Changing a nanobody against the GOLD domain of SEC14-like protein 5

The target is the GOLD domain of human SEC14-like protein 5. The site is made mostly of β-strands, with adjoining loops, and mixes acidic side chains with polar, aromatic and aliphatic ones.

Target sequence: SETYHSASVLRGAPHEVAVEILEGESVITWDFDILRGDVVFSLYHTKQAPRLGAREPGTRASGQLIDKGWVLGRDYSRVEAPLVCREGESIQGSHVTRWPGVYLLQWQMHSPPSSVACSLPGVDDVLTALHSPGPKCKLLYYCEV

The binder is a nanobody (VHH) of 126 residues, starting from this sequence: EVQLVESGGGVVQPGGSLRLSCAASGFTLSDYKMYWYRQAAGIERELIASINSRGPVYYVDSVKGRFTISRDNSENTMYLQMNSLRAEDTGLYYCARTQYDILTKIIRANISNFYWGQGTLVTVSS

Folding the sequences together gives this model.
């Protein structure tokens, strides 16, 4: 049987999986467990070729695939509402594709609301503040068509 | 009523083998994603293997190649075959099932709300 894949997600470094749909209506399924941290899961569609990331043997293209110059709504579009997924959650879902092209499953670090006041005492070093990242998120995932 | 009962734990020497069983009642085991967790003293439970309803499996790196998860649908039972056992495999082994939310098209479960067995103790010592 197939195995699940693992991914780490850092602030500004989402994990993405590309699924190419060649013809008509297909069903994309996903199954993932959040082992550490909180993430936002999104599903996008594009007719453009994504940036090739590192590949794991026997898997579809994965890594950071969305080009930073792409504009949401112009170069790619959201096809499912984003889903906040909390540590300890197991998520299963599916999408019936409307269009051929590339579908992108994306997990990105969930950011807390910006209304939380910064109260870290004694942080005057801009370099220190820039290098104080939040916790690394981890997940296990499986997807198929 | 959903119930999970683990068995097959025991004392074994390093390099030995054990097969754990997770007998399920109150549901059809093969319809659900199922998990094996283990817990050593003073450590949080660790996910070590899972099998989803369609068959794909996961193993944590420390057990990959040594442990095999499987199920027997006629007996409504999941198994964990453990080979080449090491001292660090010592712990209480639990099976678990996700808690299914049928109100959405997304099946979502939190580990704190999984259905858990009581656990079976595995001790690997010389």
């Amino acid at each position: 049987s197939e195995t699940y894949h693992s991914a780490s997600v850092l602030r500004g470094a989402p994990h993405e999986v590309a699924v190419e749909i060649l013809e008509g209506e297909s069903v994309i399924t996903w199954d993932f467990d959040i082992l550490r941290g909180d993430v936002v899961f999104s599903l996008y569609h594009t007719k453009q070729a994504p940036r090739l990331g590192a590949r794991e043997p026997g898997t579809r293209a994965s890594g950071q695939l969305i080009d930073k110059g792409w504009v949401l709504g112009r170069d790619y579009s959201r096809v499912e509402a984003p889903l906040v997924c909390r540590e300890g959650e197991s998520i299963q879902g599916s999408h019936v594709t409307r269009w051929p092209g590339v579908y992108l499953l994306q997990w990105q670090m969930h950011s807390p609301p910006s209304s939380v006041a910064c109260s870290l005492p004694g942080v005057d070093d801009v370099l220190t503040a820039l290098h104080s990242p939040g916790p690394k998120c981890k997940l296990l995932y499986y997807c198929e068509v | 009523e959903v119930q999970l009962v683990e068995s097959g734990g025991g004392v074994v020497q390093p390099g030995g083998s054990l097969r754990l069983s997770c007998a399920a009642s109150g549901f059809t085991l093969s319809d659900y994603k199922m998990y094996w967790y283990r817990q050593a003293a003073g450590i949080e439970r660790e996910l070590i293997a899972s099998i989803n309803s369609r068959g794909p499996v996961y193993y944590v790196d420390s057990v990959k190649g040594r442990f095999t998860i499987s199920r027997d649908n006629s007996e409504n039972t999941m198994y964990l075959q453990m080979n080449s056992l090491r001292a660090e495999d010592t712990g209480l082994y639990y099976c678990a099932r996700t808690q299914y939310d049928i109100l959405t098209k997304i099946i979502r479960a939190n580990i704190s709300n999984f259905y858990w067995g009581q656990g079976t103790l595995v001790t690997v010592s010389s």

All structures and effects on binding described here are computed predictions, not laboratory measurements. Residues are numbered sequentially along each chain, not by an antibody scheme.

At the start, Lys33 and Tyr35 in the binder's CDR1 loop meet the target around Asp31 and Asp33. CDR2 lies against target Glu2 and Tyr4, while CDR3 pairs its backbone with the target strand from Gly88 to Gln92. Each design is made from, and compared with, the best so far, called the reference.

1. What happens when binder arginine 54 changes to tyrosine and isoleucine 111 to glutamine? Prediction: The design ranks lower, and the starting sequence remains the reference. Arg54 in CDR2 forms a salt bridge with target Glu144, whereas Tyr54 finds no lasting partner. In CDR3, Gln111 keeps isoleucine's backbone hydrogen bond and packing with target Gly88. The lost charge pair is the likelier cause, though neither change is tested alone.

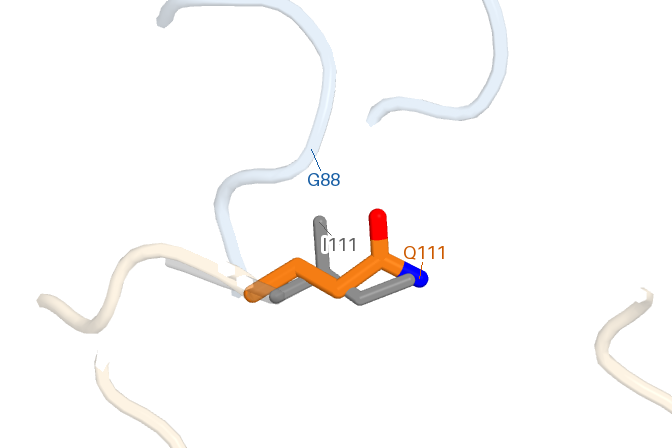
Binder isoleucine 111 to glutamine beside target Gly88, with the old side chain gray, the new one orange and the target blue. In every panel, a dashed line is a polar contact in that particular model; a bond that most other predictions lack is treated as absent in the text.

2. What comes of changing binder valine 57 to threonine and alanine 109 to serine? Prediction: The pair is predicted to be beneficial, and this design becomes the reference. Before and after, position 57 in CDR2 bonds backbone to backbone with target Glu2 and Tyr4, as position 109 in CDR3 does with target Ser90. Small hydroxyl side chains may suit these polar surroundings, but the contacts do not explain the gain: the only difference is that binder Ile107 stops packing against target Gln92.

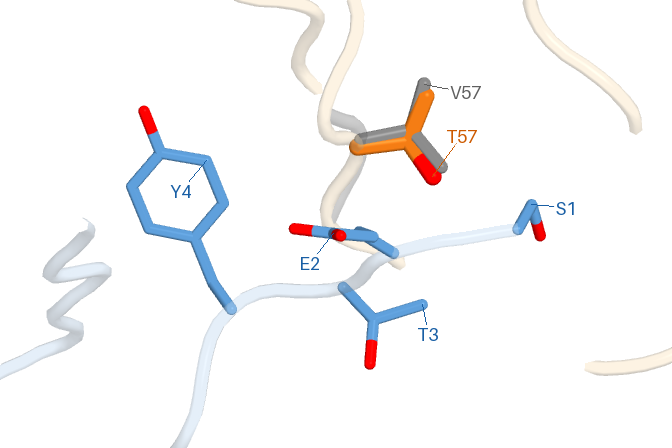
Binder valine 57 to threonine, with target Ser1, Glu2, Thr3 and Tyr4.

3. How does the binder fare with lysine 33 changed to histidine and asparagine 110 to serine? Prediction: It ranks far lower, and cannot be placed reliably on the target. In the reference, Lys33 rests against target Tyr4 and forms salt bridges with target Asp31 and Asp33, while Asn110 only grazes target residues 87 to 89. Histidine is shorter than lysine and mostly uncharged, so it probably cannot serve both aspartates, although the serine may share the blame.

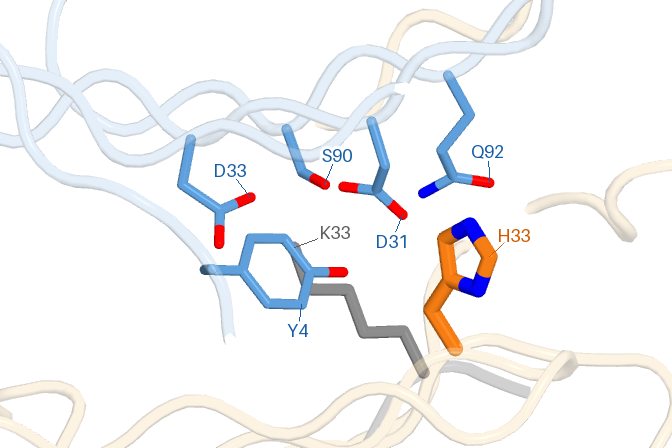
Binder lysine 33 to histidine, with target Tyr4, Asp31, Asp33, Ser90 and Gln92.

4. What if binder isoleucine 102 changes to serine and isoleucine 111 to arginine, both in CDR3? Prediction: The changes are predicted to stabilize the complex, and both are carried forward. Arg111 preserves the backbone bond and packing with target Gly88 and adds a salt bridge to Glu87 in a target loop. Binder Asn110 also gains a hydrogen bond to that glutamate's backbone. Position 102 has no persistent contact in either form, which suggests that the new charge pair matters more.

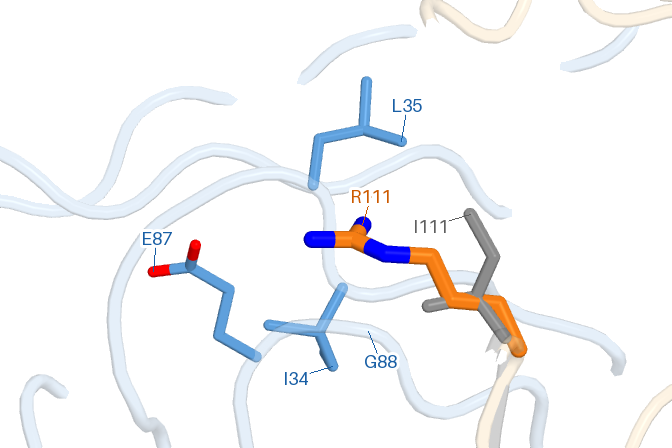
Binder isoleucine 111 to arginine, with target Ile34, Leu35, Glu87 and Gly88.

5. What does changing binder arginine 108 to tyrosine do? Prediction: It is predicted to be deleterious. This CDR3 arginine lies against target Leu83 and Ile91, hydrogen bonds to the backbone of target Val84 and pairs with target Glu89. Tyrosine reproduces only the nonpolar packing. Nearby, binder Asn110 and Arg111 lose their bonds to target Glu87, and new contacts with target Gln92 apparently do not compensate.

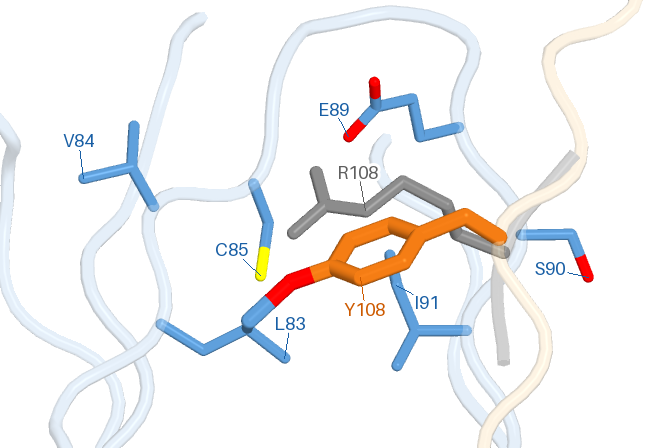
Binder arginine 108 to tyrosine, with target residues including Leu83, Val84, Glu89 and Ile91.

6. What follows from changing binder asparagine 110 to arginine? Prediction: The change is predicted to be neutral, so the reference stands. Arg110 still packs against target Glu89, but the hydrogen bond to the backbone of target Glu87 disappears, as does binder Arg111's salt bridge to that residue. Binder Ile107 regains its packing with target Gln92. Another positive charge seems to add little between two arginines.

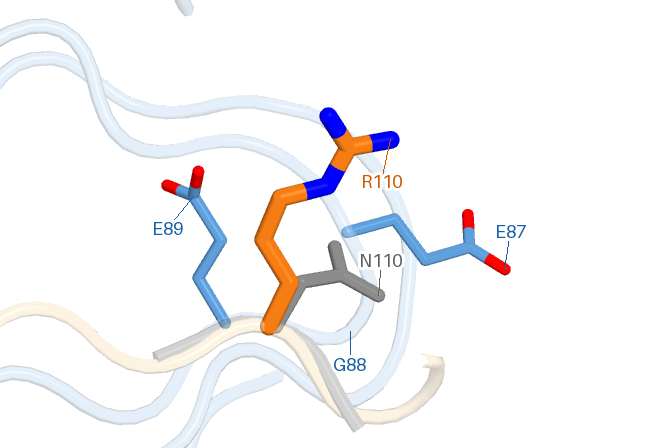
Binder asparagine 110 to arginine, with target Glu87, Gly88 and Glu89.

7. Where does a design land with binder proline 56 changed to tyrosine and isoleucine 107 to phenylalanine? Prediction: It ranks lower. Tyr56 keeps proline's contacts with target Glu2, Tyr4 and Tyr142 and adds a hydrogen bond to the last. Phe107 makes only the existing backbone bond with target Gln92. Binder Lys33 and Asn52 gain hydrogen bonds, though Lys33 no longer packs against target Asp31. The contacts give no clear cause, but one of the rings may be awkward to accommodate.

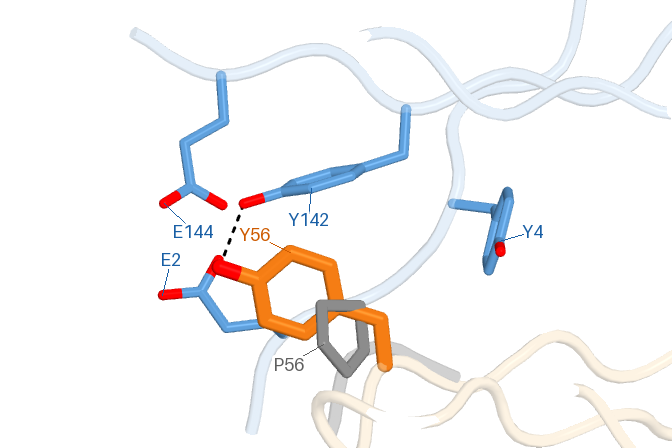
Binder proline 56 to tyrosine, with target Glu2, Tyr4, Tyr142 and Glu144.

8. What is the effect of changing binder threonine 57 to arginine? Prediction: It is predicted to be tolerated, with no gain, and Thr57 stays. Arginine holds the backbone bond to target Tyr4 but loses the one to target Glu2, and it forms no salt bridge. This position appears to work mainly through its backbone, leaving the charge unused.

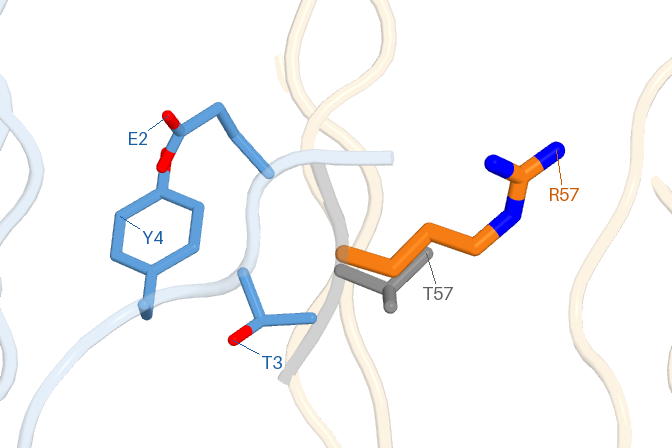
Binder threonine 57 to arginine, with target Glu2, Thr3 and Tyr4.

9. What happens when binder tyrosine 35 changes to asparagine? Prediction: The change is predicted to be severely damaging, leaving no trustworthy model of the complex. Tyr35 packs against target Asp33 and hydrogen bonds to both that residue and target Ser90. Asparagine can also form hydrogen bonds, but presumably lacks the reach and ring surface needed here. As the only change, it ties the loss to position 35.

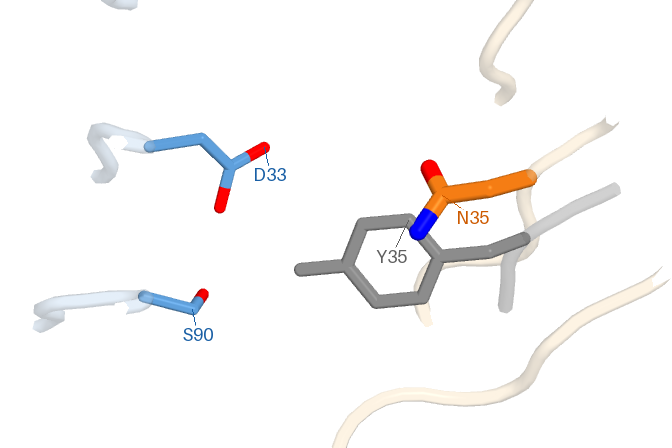
Binder tyrosine 35 to asparagine, with target Asp33 and Ser90.

10. What results from changing binder arginine 54 to leucine and serine 109 to histidine? Prediction: The pair is predicted to destabilize the complex. Leu54 merely brushes target Thr29 and Glu144, and the salt bridge is gone. His109 keeps the backbone bond to target Ser90 and adds packing there, while binder Pro56, Arg108 and Asn110 each lose a contact. Both designs that remove Arg54 rank lower, which points to its charge, though each carries a second change.

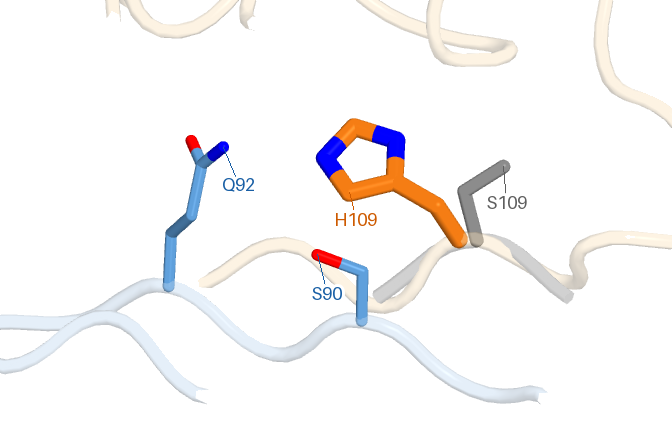
Binder serine 109 to histidine, with target Ser90 and Gln92.

11. How does the binder fare with tyrosine 35 changed to arginine and tyrosine 100 to serine? Prediction: It ranks far lower. Arg35 forms a salt bridge with target Asp33 but gives up tyrosine's packing there and its bond to target Ser90. In CDR3, Ser100 scarcely reaches target Gln92, on which Tyr100 rests. Binder Lys33 also loses its packing with target Tyr4 and Asp31. A complementary charge seems a poor exchange for what the two rings provide.

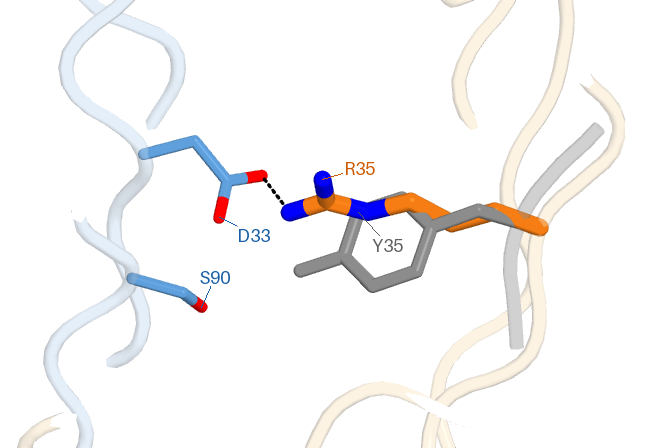
Binder tyrosine 35 to arginine, with target Asp33 and Ser90.

12. What if binder lysine 33 changes to serine and serine 109 to histidine? Prediction: The combination is predicted to be strongly deleterious, and the binder moves on the target. The salt bridges to target Asp31 and Asp33 vanish, and both Ser33 and His109 hydrogen bond to target Gln92. Binder Tyr35 leaves target Asp33 and Ser90 for Asp31 and Gln92. This suggests that Lys33 holds the interface in register, although His109 may contribute to the shift.

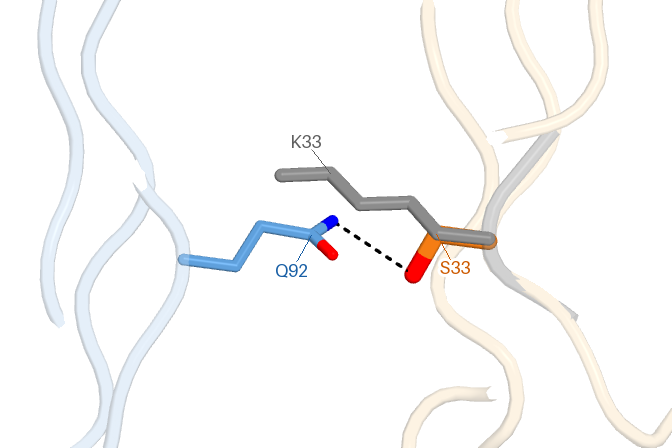
Binder lysine 33 to serine near target Gln92, with the old binder superimposed on the new pose.

13. What comes of changing binder tyrosine 35 to asparagine and proline 56 to glycine? Prediction: The design ranks far below the reference. Asn35 makes no consistent contact, and Gly56 only skims target Glu2, Tyr4 and Tyr142, against which proline packs. Binder Thr57 loses its backbone bond to target Glu2, and binder Asp101 comes close to the similarly charged target Asp31. Asn35 alone is already very costly in design 9, so glycine's share is unknown.

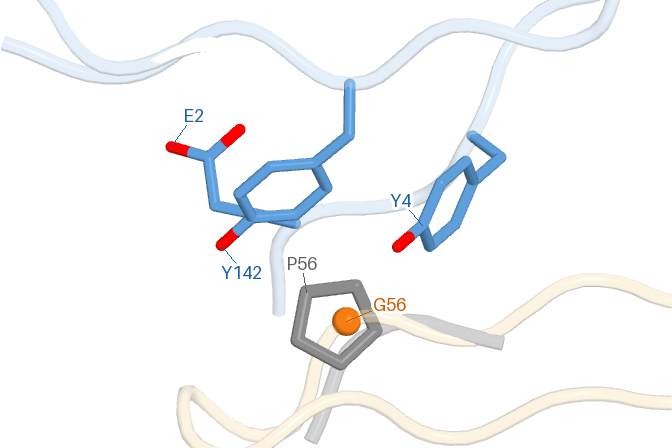
Binder proline 56 to glycine, with target Glu2, Tyr4 and Tyr142.

14. What follows when binder threonine 57 changes to isoleucine and tyrosine 58 to methionine? Prediction: The pair is predicted to be damaging. Ile57 bonds to the backbone of target Thr3 and Tyr4 instead of Glu2 and Tyr4, while Met58 touches target Tyr4 and Leu140 as tyrosine does. Some contacts appear elsewhere, but binder Lys33 and Asn52 both stop packing against target Tyr4. A looser fit around that ring may be responsible, and either change could cause it.

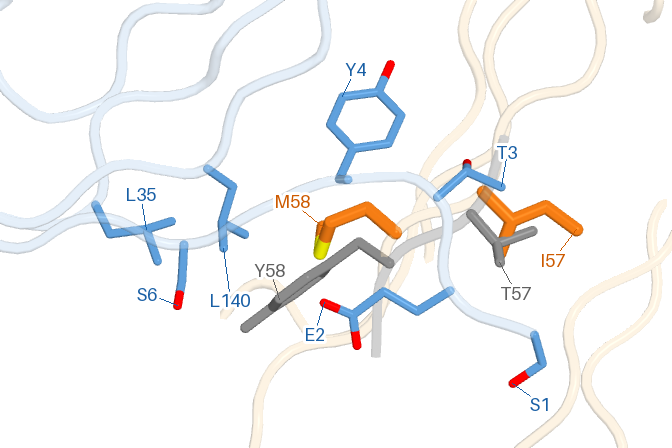
Binder threonine 57 to isoleucine and tyrosine 58 to methionine, with target residues including Glu2, Thr3, Tyr4 and Leu140.

15. What does changing binder threonine 98 to serine do? Prediction: The design ranks slightly lower. Thr98 in CDR3 has only a glancing contact with target Ser90, and serine, one methyl group smaller, has none that lasts. Binder Pro56 loses its packing with target Glu2, and binder Asn110 its bond to target Glu87. The small cost may be indirect, through the support that threonine gives the loop.

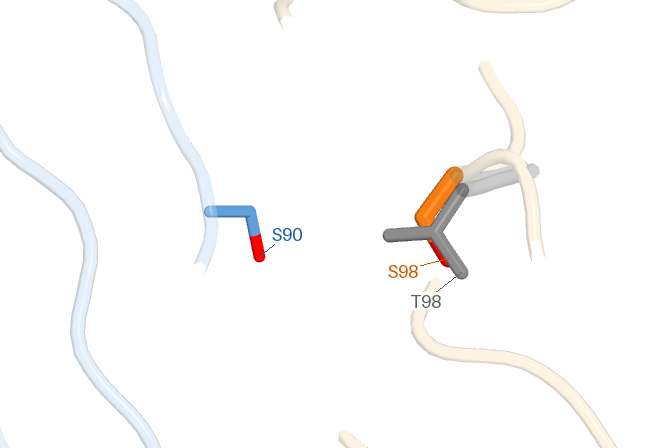
Binder threonine 98 to serine, with target Ser90.

16. Where does a design land with binder proline 56 changed to valine and asparagine 110 to arginine? Prediction: It ranks about level with the reference and is not kept. Valine, compact and nonpolar like proline, covers the same target residues plus Thr3. Arg110 trades asparagine's contacts, including the bond to target Glu87, for a salt bridge with target Glu89. Gains and losses here and elsewhere appear to cancel.

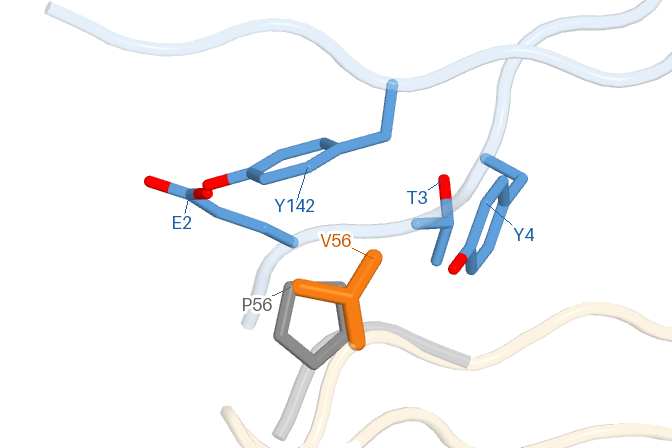
Binder proline 56 to valine, with target Glu2, Thr3, Tyr4 and Tyr142.

17. What results from changing binder isoleucine 107 to valine and asparagine 110 to arginine? Prediction: The pair is predicted to be neutral, and the reference is unchanged. Val107 maintains the backbone bond with target Gln92. Arg110 forms a salt bridge with target Glu89, but binder Arg111 loses its own with target Glu87, so one charge pair may simply replace another.

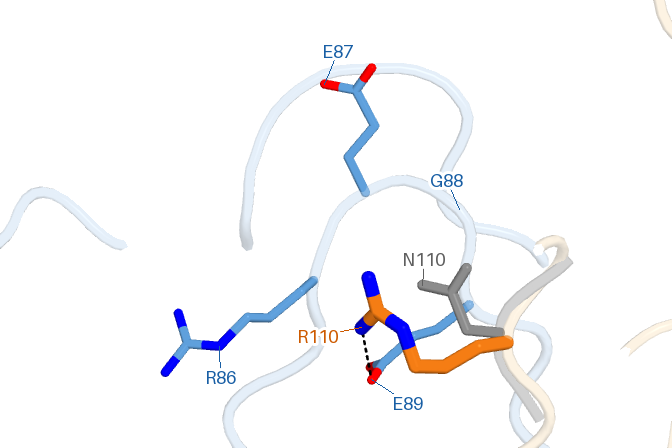
Binder asparagine 110 to arginine, with target Arg86, Glu87, Gly88 and Glu89.

18. What is the effect of changing binder isoleucine 107 to glycine? Prediction: It is predicted to be advantageous, and this design becomes the reference. The backbone bond with target Gln92 survives removal of the side chain. The backbones of binder Asp101 and Thr104 now also bond to that glutamine, and binder Asn110 packs against target Gly88. Glycine's small size and flexibility plausibly let CDR3 settle around target Gln92 in a way that isoleucine, valine and phenylalanine do not.

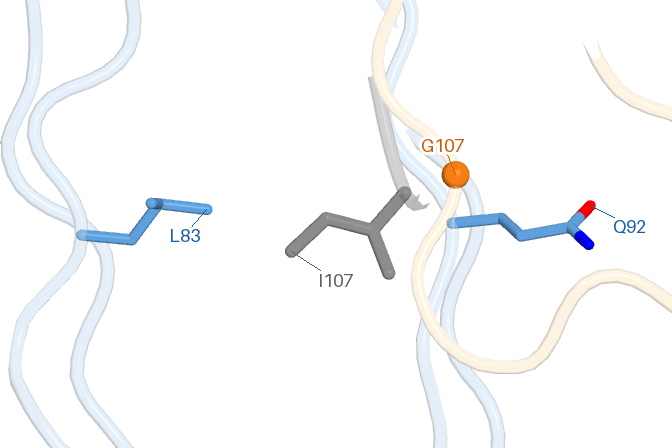
Binder isoleucine 107 to glycine, with target Leu83 and Gln92.

19. What happens when binder proline 56 changes to valine and serine 102 to threonine? Prediction: The changes are predicted to be tolerated but bring no gain, so neither is kept. Val56 again adds target Thr3 to proline's contacts, and binder Asn52 gains a hydrogen bond to target Asp31. Thr102 only lightly touches target Gln92, to which the backbone of Ser102 bonds. These small differences may offset each other.

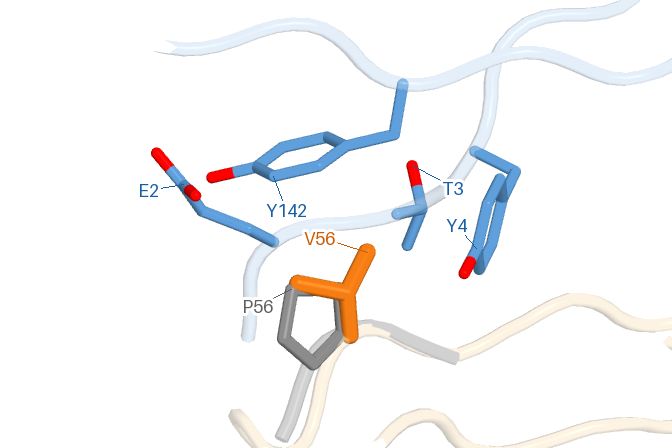
Binder proline 56 to valine, beside target Glu2, Thr3, Tyr4 and Tyr142.

The best overall is design 18, which ranks far above the start and has a confidently predicted interface. It carries valine 57 to threonine, isoleucine 102 to serine, isoleucine 107 to glycine, alanine 109 to serine and isoleucine 111 to arginine.

Final sequence: EVQLVESGGGVVQPGGSLRLSCAASGFTLSDYKMYWYRQAAGIERELIASINSRGPTYYVDSVKGRFTISRDNSENTMYLQMNSLRAEDTGLYYCARTQYDSLTKIGRSNRSNFYWGQGTLVTVSS

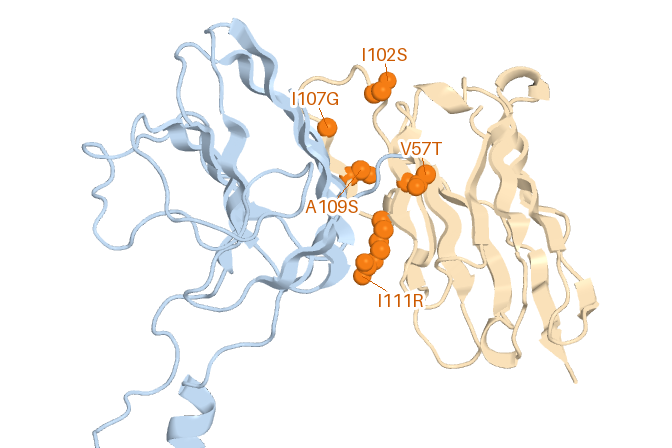
The whole final complex, with the target pale blue, the binder pale orange and the side chains that differ from the start as orange spheres.

What does this target want from a binder? Above all, the predictions favor keeping Lys33 and Tyr35 in CDR1: a long positive side chain for target Asp31 and Asp33, and a hydroxyl-bearing ring linking target Asp33 and Ser90. Every design that alters either ranks far lower, though only Tyr35 is changed alone.

In CDR2, they favor Arg54 opposite target Glu144, a compact proline or valine at 56, and Tyr58 against target Tyr4 and Leu140. Position 57 pairs through its backbone, with threonine and arginine ranking alike.

In CDR3, they favor backbone pairing from binder positions 107, 109 and 111 to target Gln92, Ser90 and Gly88, with glycine at 107 and a small serine at 109. Binder Arg108 and Arg111 meet target Glu89 and Glu87, and binder Tyr100 rests on target Ser90 and Gln92.

The predictions argue against replacing the salt-bridging residues with uncharged ones and, less certainly, against bulky rings at binder positions 56, 107 and 109. Acidic as the site is, positive charge appears to help only where it is well placed: arginine brings no predicted gain at 57 or 110, and the design with arginine at 35 ranks far lower.